Target, the LPS-assembly lipoprotein LptE from Marinibactrum halimedae: MLAFILNACGWHLRGSIALPSDLRNLSVINNGVSSALDAEFSKALKQNNIERVSPTEASYTITVSDEYDNRRTLSVGTSGLATQYELTLEITYGITKADGTILVEPEPLRMNRNYDFDQQNIAGKAQEEQLLRETMRRELVQQVMRRFRYALLGSSTQSSESSSPNTQPPQTESLDTPN

Starting nanobody, numbered sequentially along the chain: EVQLVESGGGLVQPGGSLRLSCAASGRTSGLFNMAWFRQAPGQEREFVAGINVGDGSTLYADSVRGRFTNSRDNSKNTLYLQMNSLRAEDTAVYYCAAARVYFRNLGRDESQISYWGQGTLVTVSS

This is the structural model for those sequences.
């Protein structure tokens, strides 16, 4: 009974794709991201019973960079004041294995949400906007975790697509100088 | 797109010191590993030193450990290699390298490298 829980039942919680039960630790390294986004990664790992550890201890490392957060006006009323905004959050993420192979090449994830603005309730709408951003950050992190899970399933159940990085070092004429 | 430009190479006597610099420009926020490699005449390119951009952890080839120090200036996106106690066998073209994701080996495997500099020549000779 416990062996099935470790291998099979740990894959699926109701309504979500779970990480393998044998995945005990992960590293998340970020560059140029908010503390709020970083905290959402820690929460997501904790919710999945995964310890967030240093990259030297982890089986996989998630890198996150290039966080973009923008609000723009979608519509205005007859007074020329905003009545609707669009929030945009975007990050770039990538995933590597401990053995040095790339599981997920760095790619952007973008999310847009609209919300109505009310000039007669600026404080309430500012609070609503903050909560929406918190929700959007959580959803971005959940999507990264989902893509990680899919990448693990694809790599364990099928032959990976042949992919060779084109990383030939530059040729230099100075290599043949007599010294 | 990222460009790496090395500088600081030159001629130095055995026992001397040099400091190499690698200036990174472009979309540098996506870099997570930076490294130095070198290639001596008639030899394969070899790893010298690596650094993780996020946590600052470093790794050195055994041949340079204790003599070379790899460091990074976050504010300038510049990687440094301080080379002390130089020997004739340190003569090589030194290359700056960078990777878009974290690798535990800090870029030791060339297949992990996304960007290369043009190289700078270091000659250790009397």

All structures and binding effects described here were inferred by computation, and none was observed experimentally.

## Mutant 1

With G30S+G54V+V101L in the sequence, predicted affinity was lower. In the starting design, binder G30 in CDR1 grazed target S65 and D66, and G54 in CDR2 grazed target I29. V101 in CDR3 lay against target G94, T96, I102 and P106. Each change added bulk, but the mutant could not be placed reliably on the target, and the loss could not be traced to any one of them. The starting design remained the parent.

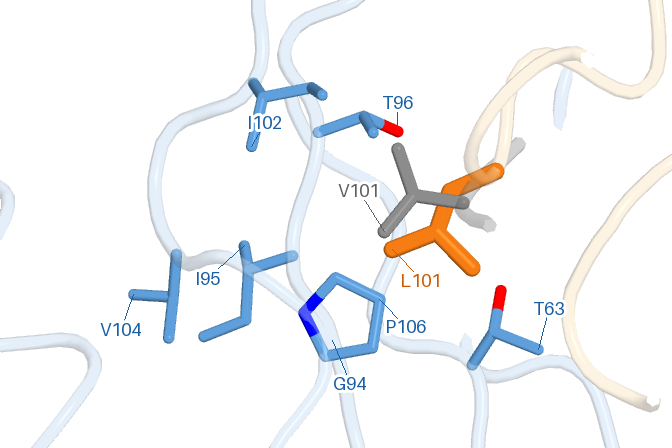
V101L near target G94, T96, I102 and P106, with the old side chain in gray, the new one in orange and target residues in blue. Dashes in these pictures mark polar contacts in a single prediction; only those that persist from model to model count as bonds in the text.

## Mutant 2

When F32Q was introduced into the parent, modelled binding declined. The CDR1 phenylalanine had covered target I29, N31, T63 and S65, while the mutant had no dependable bound structure. Although much of this patch is polar, a flexible amide probably could not replace a flat ring resting across it. F32 stayed.

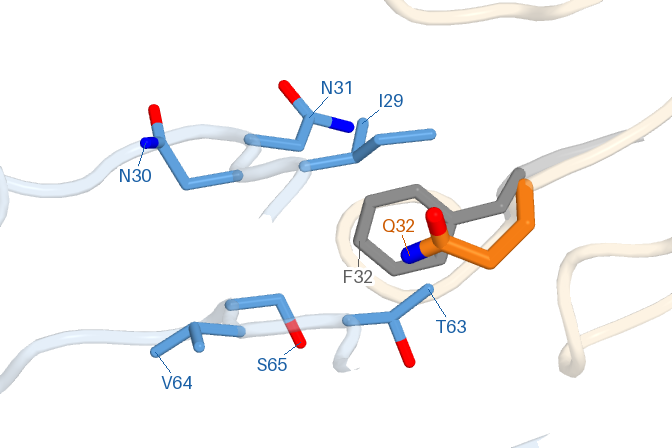
F32Q laid onto the parent's pose, near target I29, N31, T63 and S65.

## Mutant 3

F32L: predicted binding deteriorated relative to the parent. Leucine kept the position hydrophobic, yet this mutant also failed to settle convincingly on the target. Hydrophobicity alone therefore seemed insufficient, and the ring's breadth and shape were probably what suited the surface from target I29 to S65. The change was dropped.

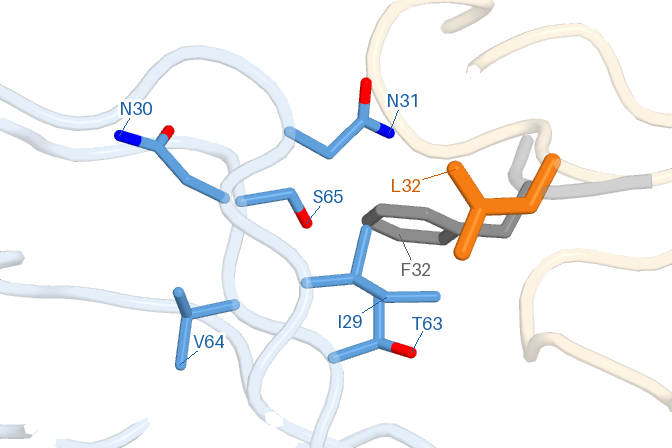
F32L beside target I29, N31, T63 and S65.

## Mutant 4

Of the parent and G30S+L31I+G54V, the better predicted binder was the mutant, by a wide margin. Binder V54 packed against target I29, which glycine had only brushed. In CDR1, L31 had scarcely reached target N31, whereas I31 hydrogen-bonded to it through the backbone. S30 stayed in marginal contact with target S65 and D66.

Valine plausibly supplied a missing hydrophobic partner, and the branched isoleucine may have favored a loop shape suited to the backbone bond. G30S and G54V had also been in mutant 1, so their value apparently depended on the accompanying changes. All three were carried into the new parent.

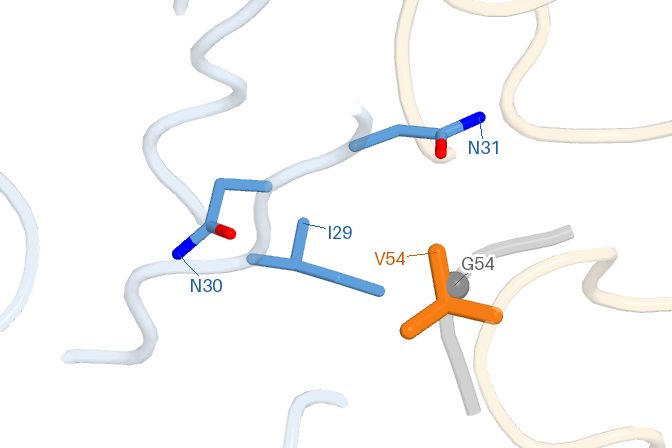
G54V next to target I29, N30 and N31.

## Mutant 5

V54G+Y102F+Q112G gave a much worse predicted binder. Back as glycine, binder position 54 lost its hold on target I29. In CDR3, G112 merely brushed target I102, where Q112 had hydrogen-bonded to the backbone of target G100. F102 kept tyrosine's packing on target I29, P55 and T61 and its backbone bond to T96, but lost the one to T63. That bond did not use the tyrosine hydroxyl, so any effect of removing the hydroxyl was presumably indirect. Any of these losses could have mattered, and the parent was kept.

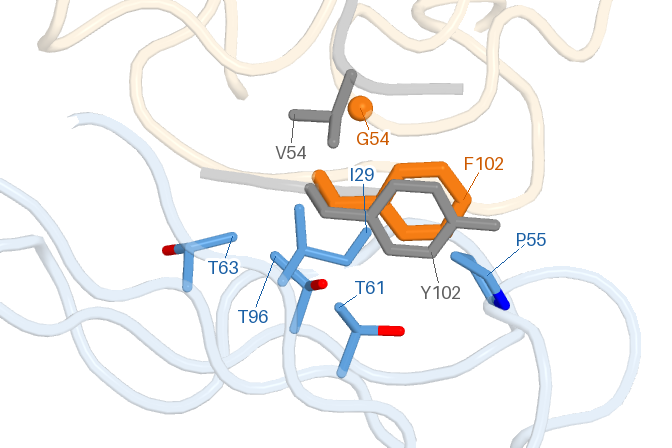
Y102F and V54G near target I29, P55, T61, T63 and T96, with the parent laid onto the mutant's pose.

## Mutant 6

Once S30G+V54A+V101P was in place, expected affinity was far lower. In the parent, binder S30 skimmed target S65 and D66, V54 met target I29, and V101 sat on target T63, G94, T96 and P106. No trustworthy complex emerged for the mutant. Alanine offered less hydrophobic surface, and proline may have distorted the backbone just ahead of the hydrogen-bonding Y102. None of the changes was retained.

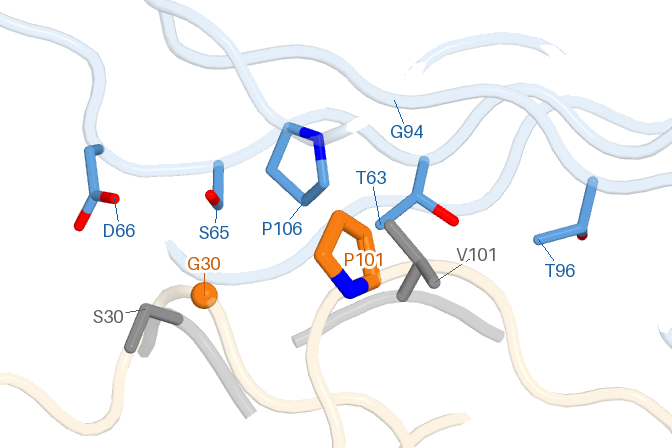
V101P and S30G laid onto the parent's pose, near target S65, D66, G94, T96 and P106.

## Mutant 7

When F32L+F103S+Q112S was introduced, predicted binding fell sharply and the bound position became uncertain. The mutant gave up the F32 ring, which spanned target I29, N30, N31, T63 and S65, and the CDR3 ring of F103, which lay on target T96, G100 and I102. Serine at 112 was probably too short to reach the target G100 backbone as glutamine had. F32L had already been unfavorable alone, so the other changes' share was unclear. The parent stood.

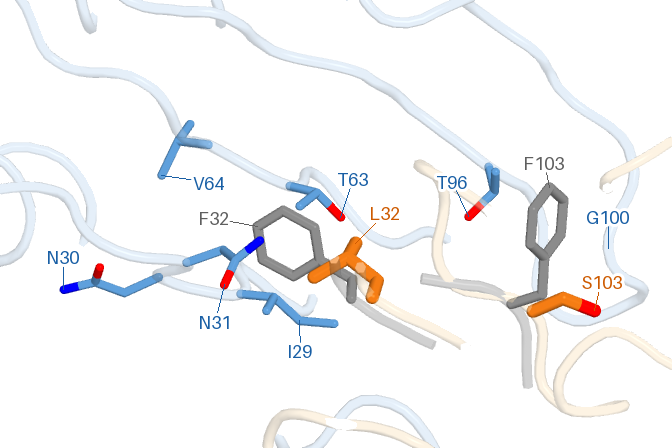
F32L and F103S with target I29, N31, T63, T96 and G100.

## Mutant 8

I31H+F103W+Q112N: modelled binding deteriorated severely, leaving no credible pose. Histidine replaced the binder residue whose backbone bonded to target N31. Tryptophan may have been too large for the site on target T96, G100 and I102, and asparagine kept the amide of Q112 with less reach toward target G100. These explanations could not be separated, and the mutant was discarded.

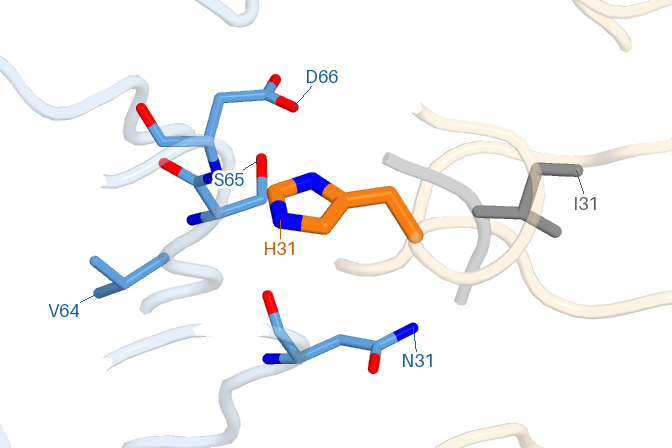
I31H laid onto the parent's pose, near target N31, V64, S65 and D66.

## Mutant 9

Between the parent and R27T+F32W+V54Y, the parent was by far the better predicted binder and was kept. Its R27, in CDR1, formed a salt bridge with target D66, which neutral threonine could not reproduce. Binder F32 and V54 both touched target I29, so enlarging them together may have crowded that spot. The mutant's placement was too uncertain to confirm either idea.

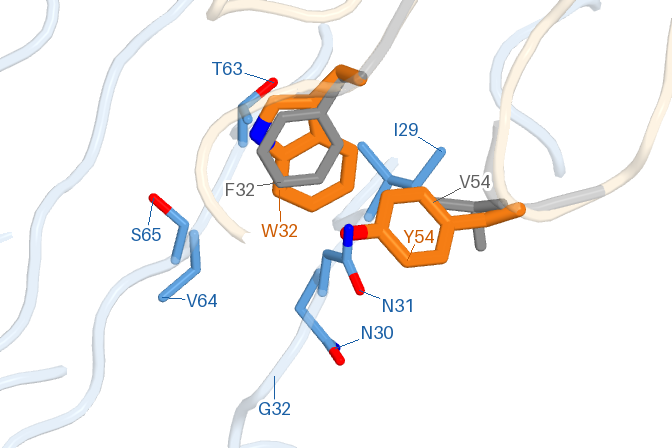
F32W and V54Y laid onto the parent's pose, around target I29, N31, T63 and S65.

## Mutant 10

N52S+V101L+R104L made a better predicted binder. L101 kept valine's contacts with target T63, G94, T96 and P106 and also reached I102. Further along CDR3, R104 had touched target T56 and hydrogen-bonded to the backbones of target T56 and A58. L104 exchanged those bonds for packing on target P55, T56 and A98. In CDR2, S52 lost asparagine's faint contact with target I29 and P55.

Broader nonpolar contact was a plausible source of the gain, though no change was isolated. V101L had also appeared in mutant 1, a reminder that a poor combination need not rule out its members. This mutant became the parent.

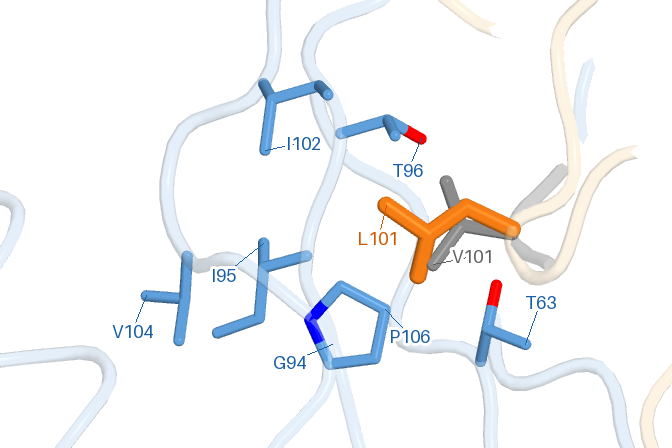
V101L among target T63, G94, T96, I102 and P106.

## Mutant 11

With L104R in the sequence, predicted affinity was about the same. Leucine had rested on target P55, T56 and A98. Arginine still packed on target T56 and A98 and hydrogen-bonded to the backbones of target P55, T56 and A58. The site appeared to accept either solution, which suggested that the previous gain owed more to V101L or N52S. L104 stayed.

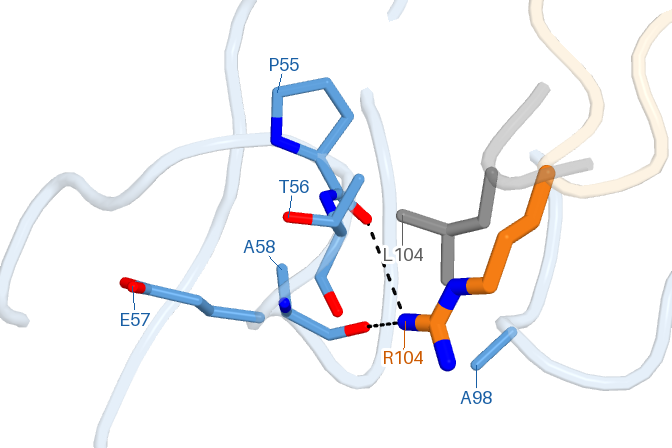
L104R beside target P55, T56, A58 and A98.

## Mutant 12

When I31F+F103T+L104Y was introduced, computed binding declined steeply, and the model found no reliable complex. Bulky rings replaced binder I31, bonded to target N31, and L104, packed on target P55, T56 and A98. Threonine at 103 probably covered much less of target T96, G100 and I102 than phenylalanine had. Adding rings elsewhere did not appear to compensate, and the parent was unchanged.

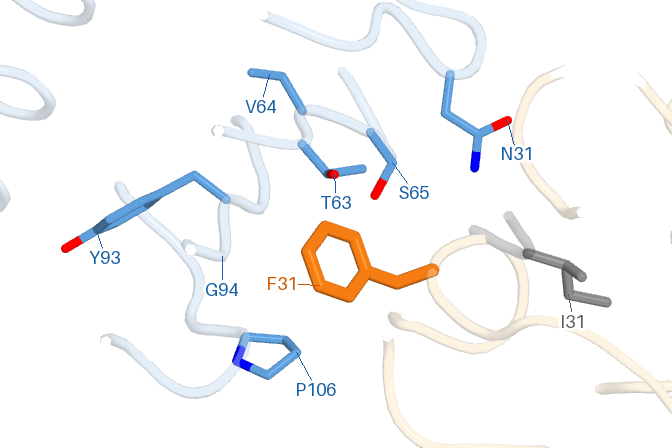
I31F near target N31, T63, V64 and S65.

## Mutant 13

S29R+Y102R+F103R: predicted binding deteriorated greatly, with no well-defined pose. Binder S29 in CDR1 had fitted against target N31 and bonded to it through the backbone. Y102 had lain on target P55 and T61, and F103 on target T96, G100 and I102. These uncharged patches offered arginine no salt bridge, so exchanging a small residue and two rings for long, charged chains probably cost packing with little return. The changes were not kept.

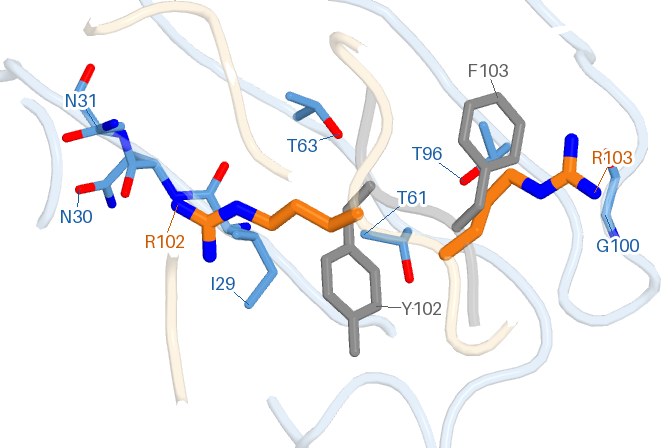
Y102R and F103R laid onto the parent's pose, near target T61, T63, T96 and G100.

## Mutant 14

Of the parent and F103P, the parent was the much stronger predicted binder. Proline made no lasting contact where phenylalanine had covered target T96, G100 and I102. The damage also spread along CDR3: L101 lost its packing on target T63, and Y102 lost its packing on target T61 and its backbone bond to T63. Proline probably both removed a useful ring and bent the loop away from the target strands. F103 was retained.

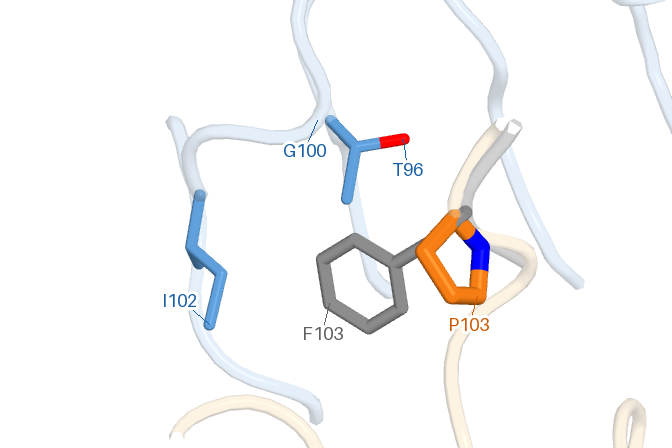
F103P with target T96, G100 and I102.

## Mutant 15

I31R+F32I+Y102H yielded a far worse predicted binder that could not be docked with confidence. Arginine put a charge at the binder position bonded to target N31, and isoleucine removed the F32 ring from the patch around target I29 and T63. Histidine offered a smaller, more polar ring than tyrosine to target P55 and T61. The earlier single changes made the loss of F32 a likely contributor. The parent was kept.

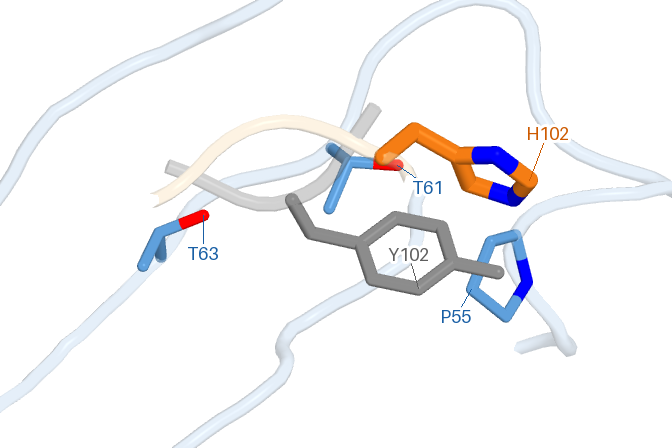
Y102H laid onto the parent's pose, near target P55, T61 and T63.

## Mutant 16

Once R100N was in the sequence, expected affinity was essentially unchanged. This CDR3 arginine had packed on target P106, while asparagine only grazed target T63 and P106. Neither the charge nor the packing seemed to contribute much. With no gain, R100 stayed.

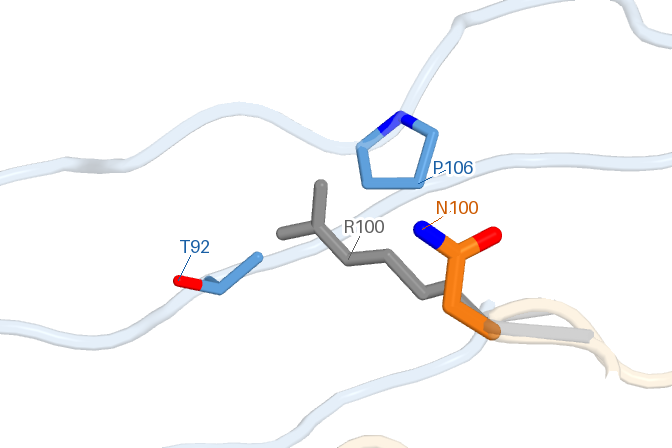
R100N near target T92 and P106.

## Mutant 17

When N33L was introduced into the parent, predicted binding improved. Neither asparagine nor leucine at this CDR1 position touched the target consistently. Elsewhere, binder L101 lost its packing on target T63, and Y102 lost its backbone bond to the same residue. The contacts therefore did not explain the gain, although leucine may have helped support the loop next to F32. The change was carried forward.

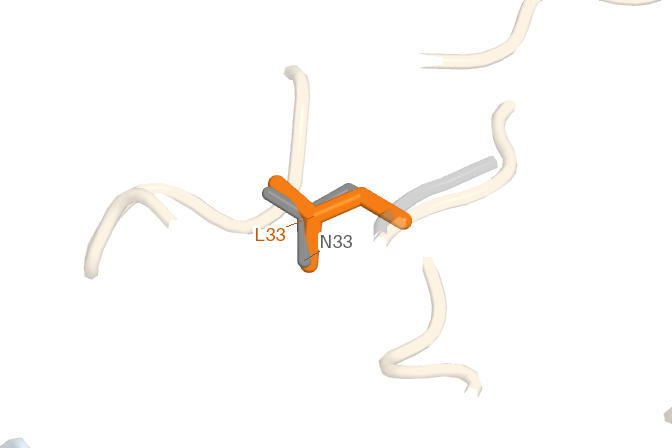
N33L, with no target residue close enough to be drawn.

## The best design

Mutant 17 was the best overall, with a confidently modelled interface and far better predicted binding than the start. It carried G30S+L31I+N33L+N52S+G54V+V101L+R104L.

Final sequence: EVQLVESGGGLVQPGGSLRLSCAASGRTSSIFLMAWFRQAPGQEREFVAGISVVDGSTLYADSVRGRFTNSRDNSKNTLYLQMNSLRAEDTAVYYCAAARLYFLNLGRDESQISYWGQGTLVTVSS

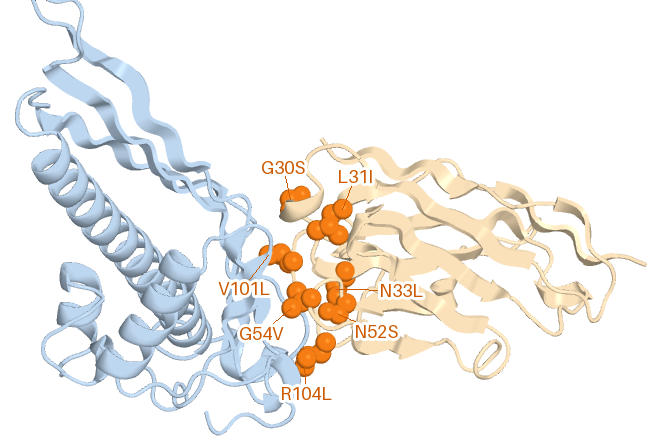
The final complex, with the target in pale blue, the binder in pale orange and the side chains that differ from the start as orange spheres.

## What the target favored

The predictions favored a binder that laid CDR1 and CDR3 across the target's largely uncharged strands. In CDR1, the clearest preference was phenylalanine at 32, over target I29, N30, N31, T63 and S65. Around it, S29 and I31 made backbone bonds to target N31, and R27 paired with target D66. Leucine was preferred to asparagine at 33, without direct contact. Valine at 54 in CDR2 came with the largest gain but was never tested alone.

In CDR3, the favored arrangement was an aliphatic residue at 101 against target G94, T96, I102 and P106, followed by two rings. Y102 lay on target I29, P55 and T61 with a backbone bond to T96, and F103 covered target T96, G100 and I102. Q112 reached the target G100 backbone. Position 100 accepted arginine or asparagine, and 104 accepted leucine or arginine.

The predictions argued most directly against glutamine or leucine at 32 and proline at 103. Combinations that shrank V54 or Q112, put bulky rings or a charge at 31, or replaced the interface rings with larger, smaller or charged side chains also fared poorly, though their individual costs remained unresolved.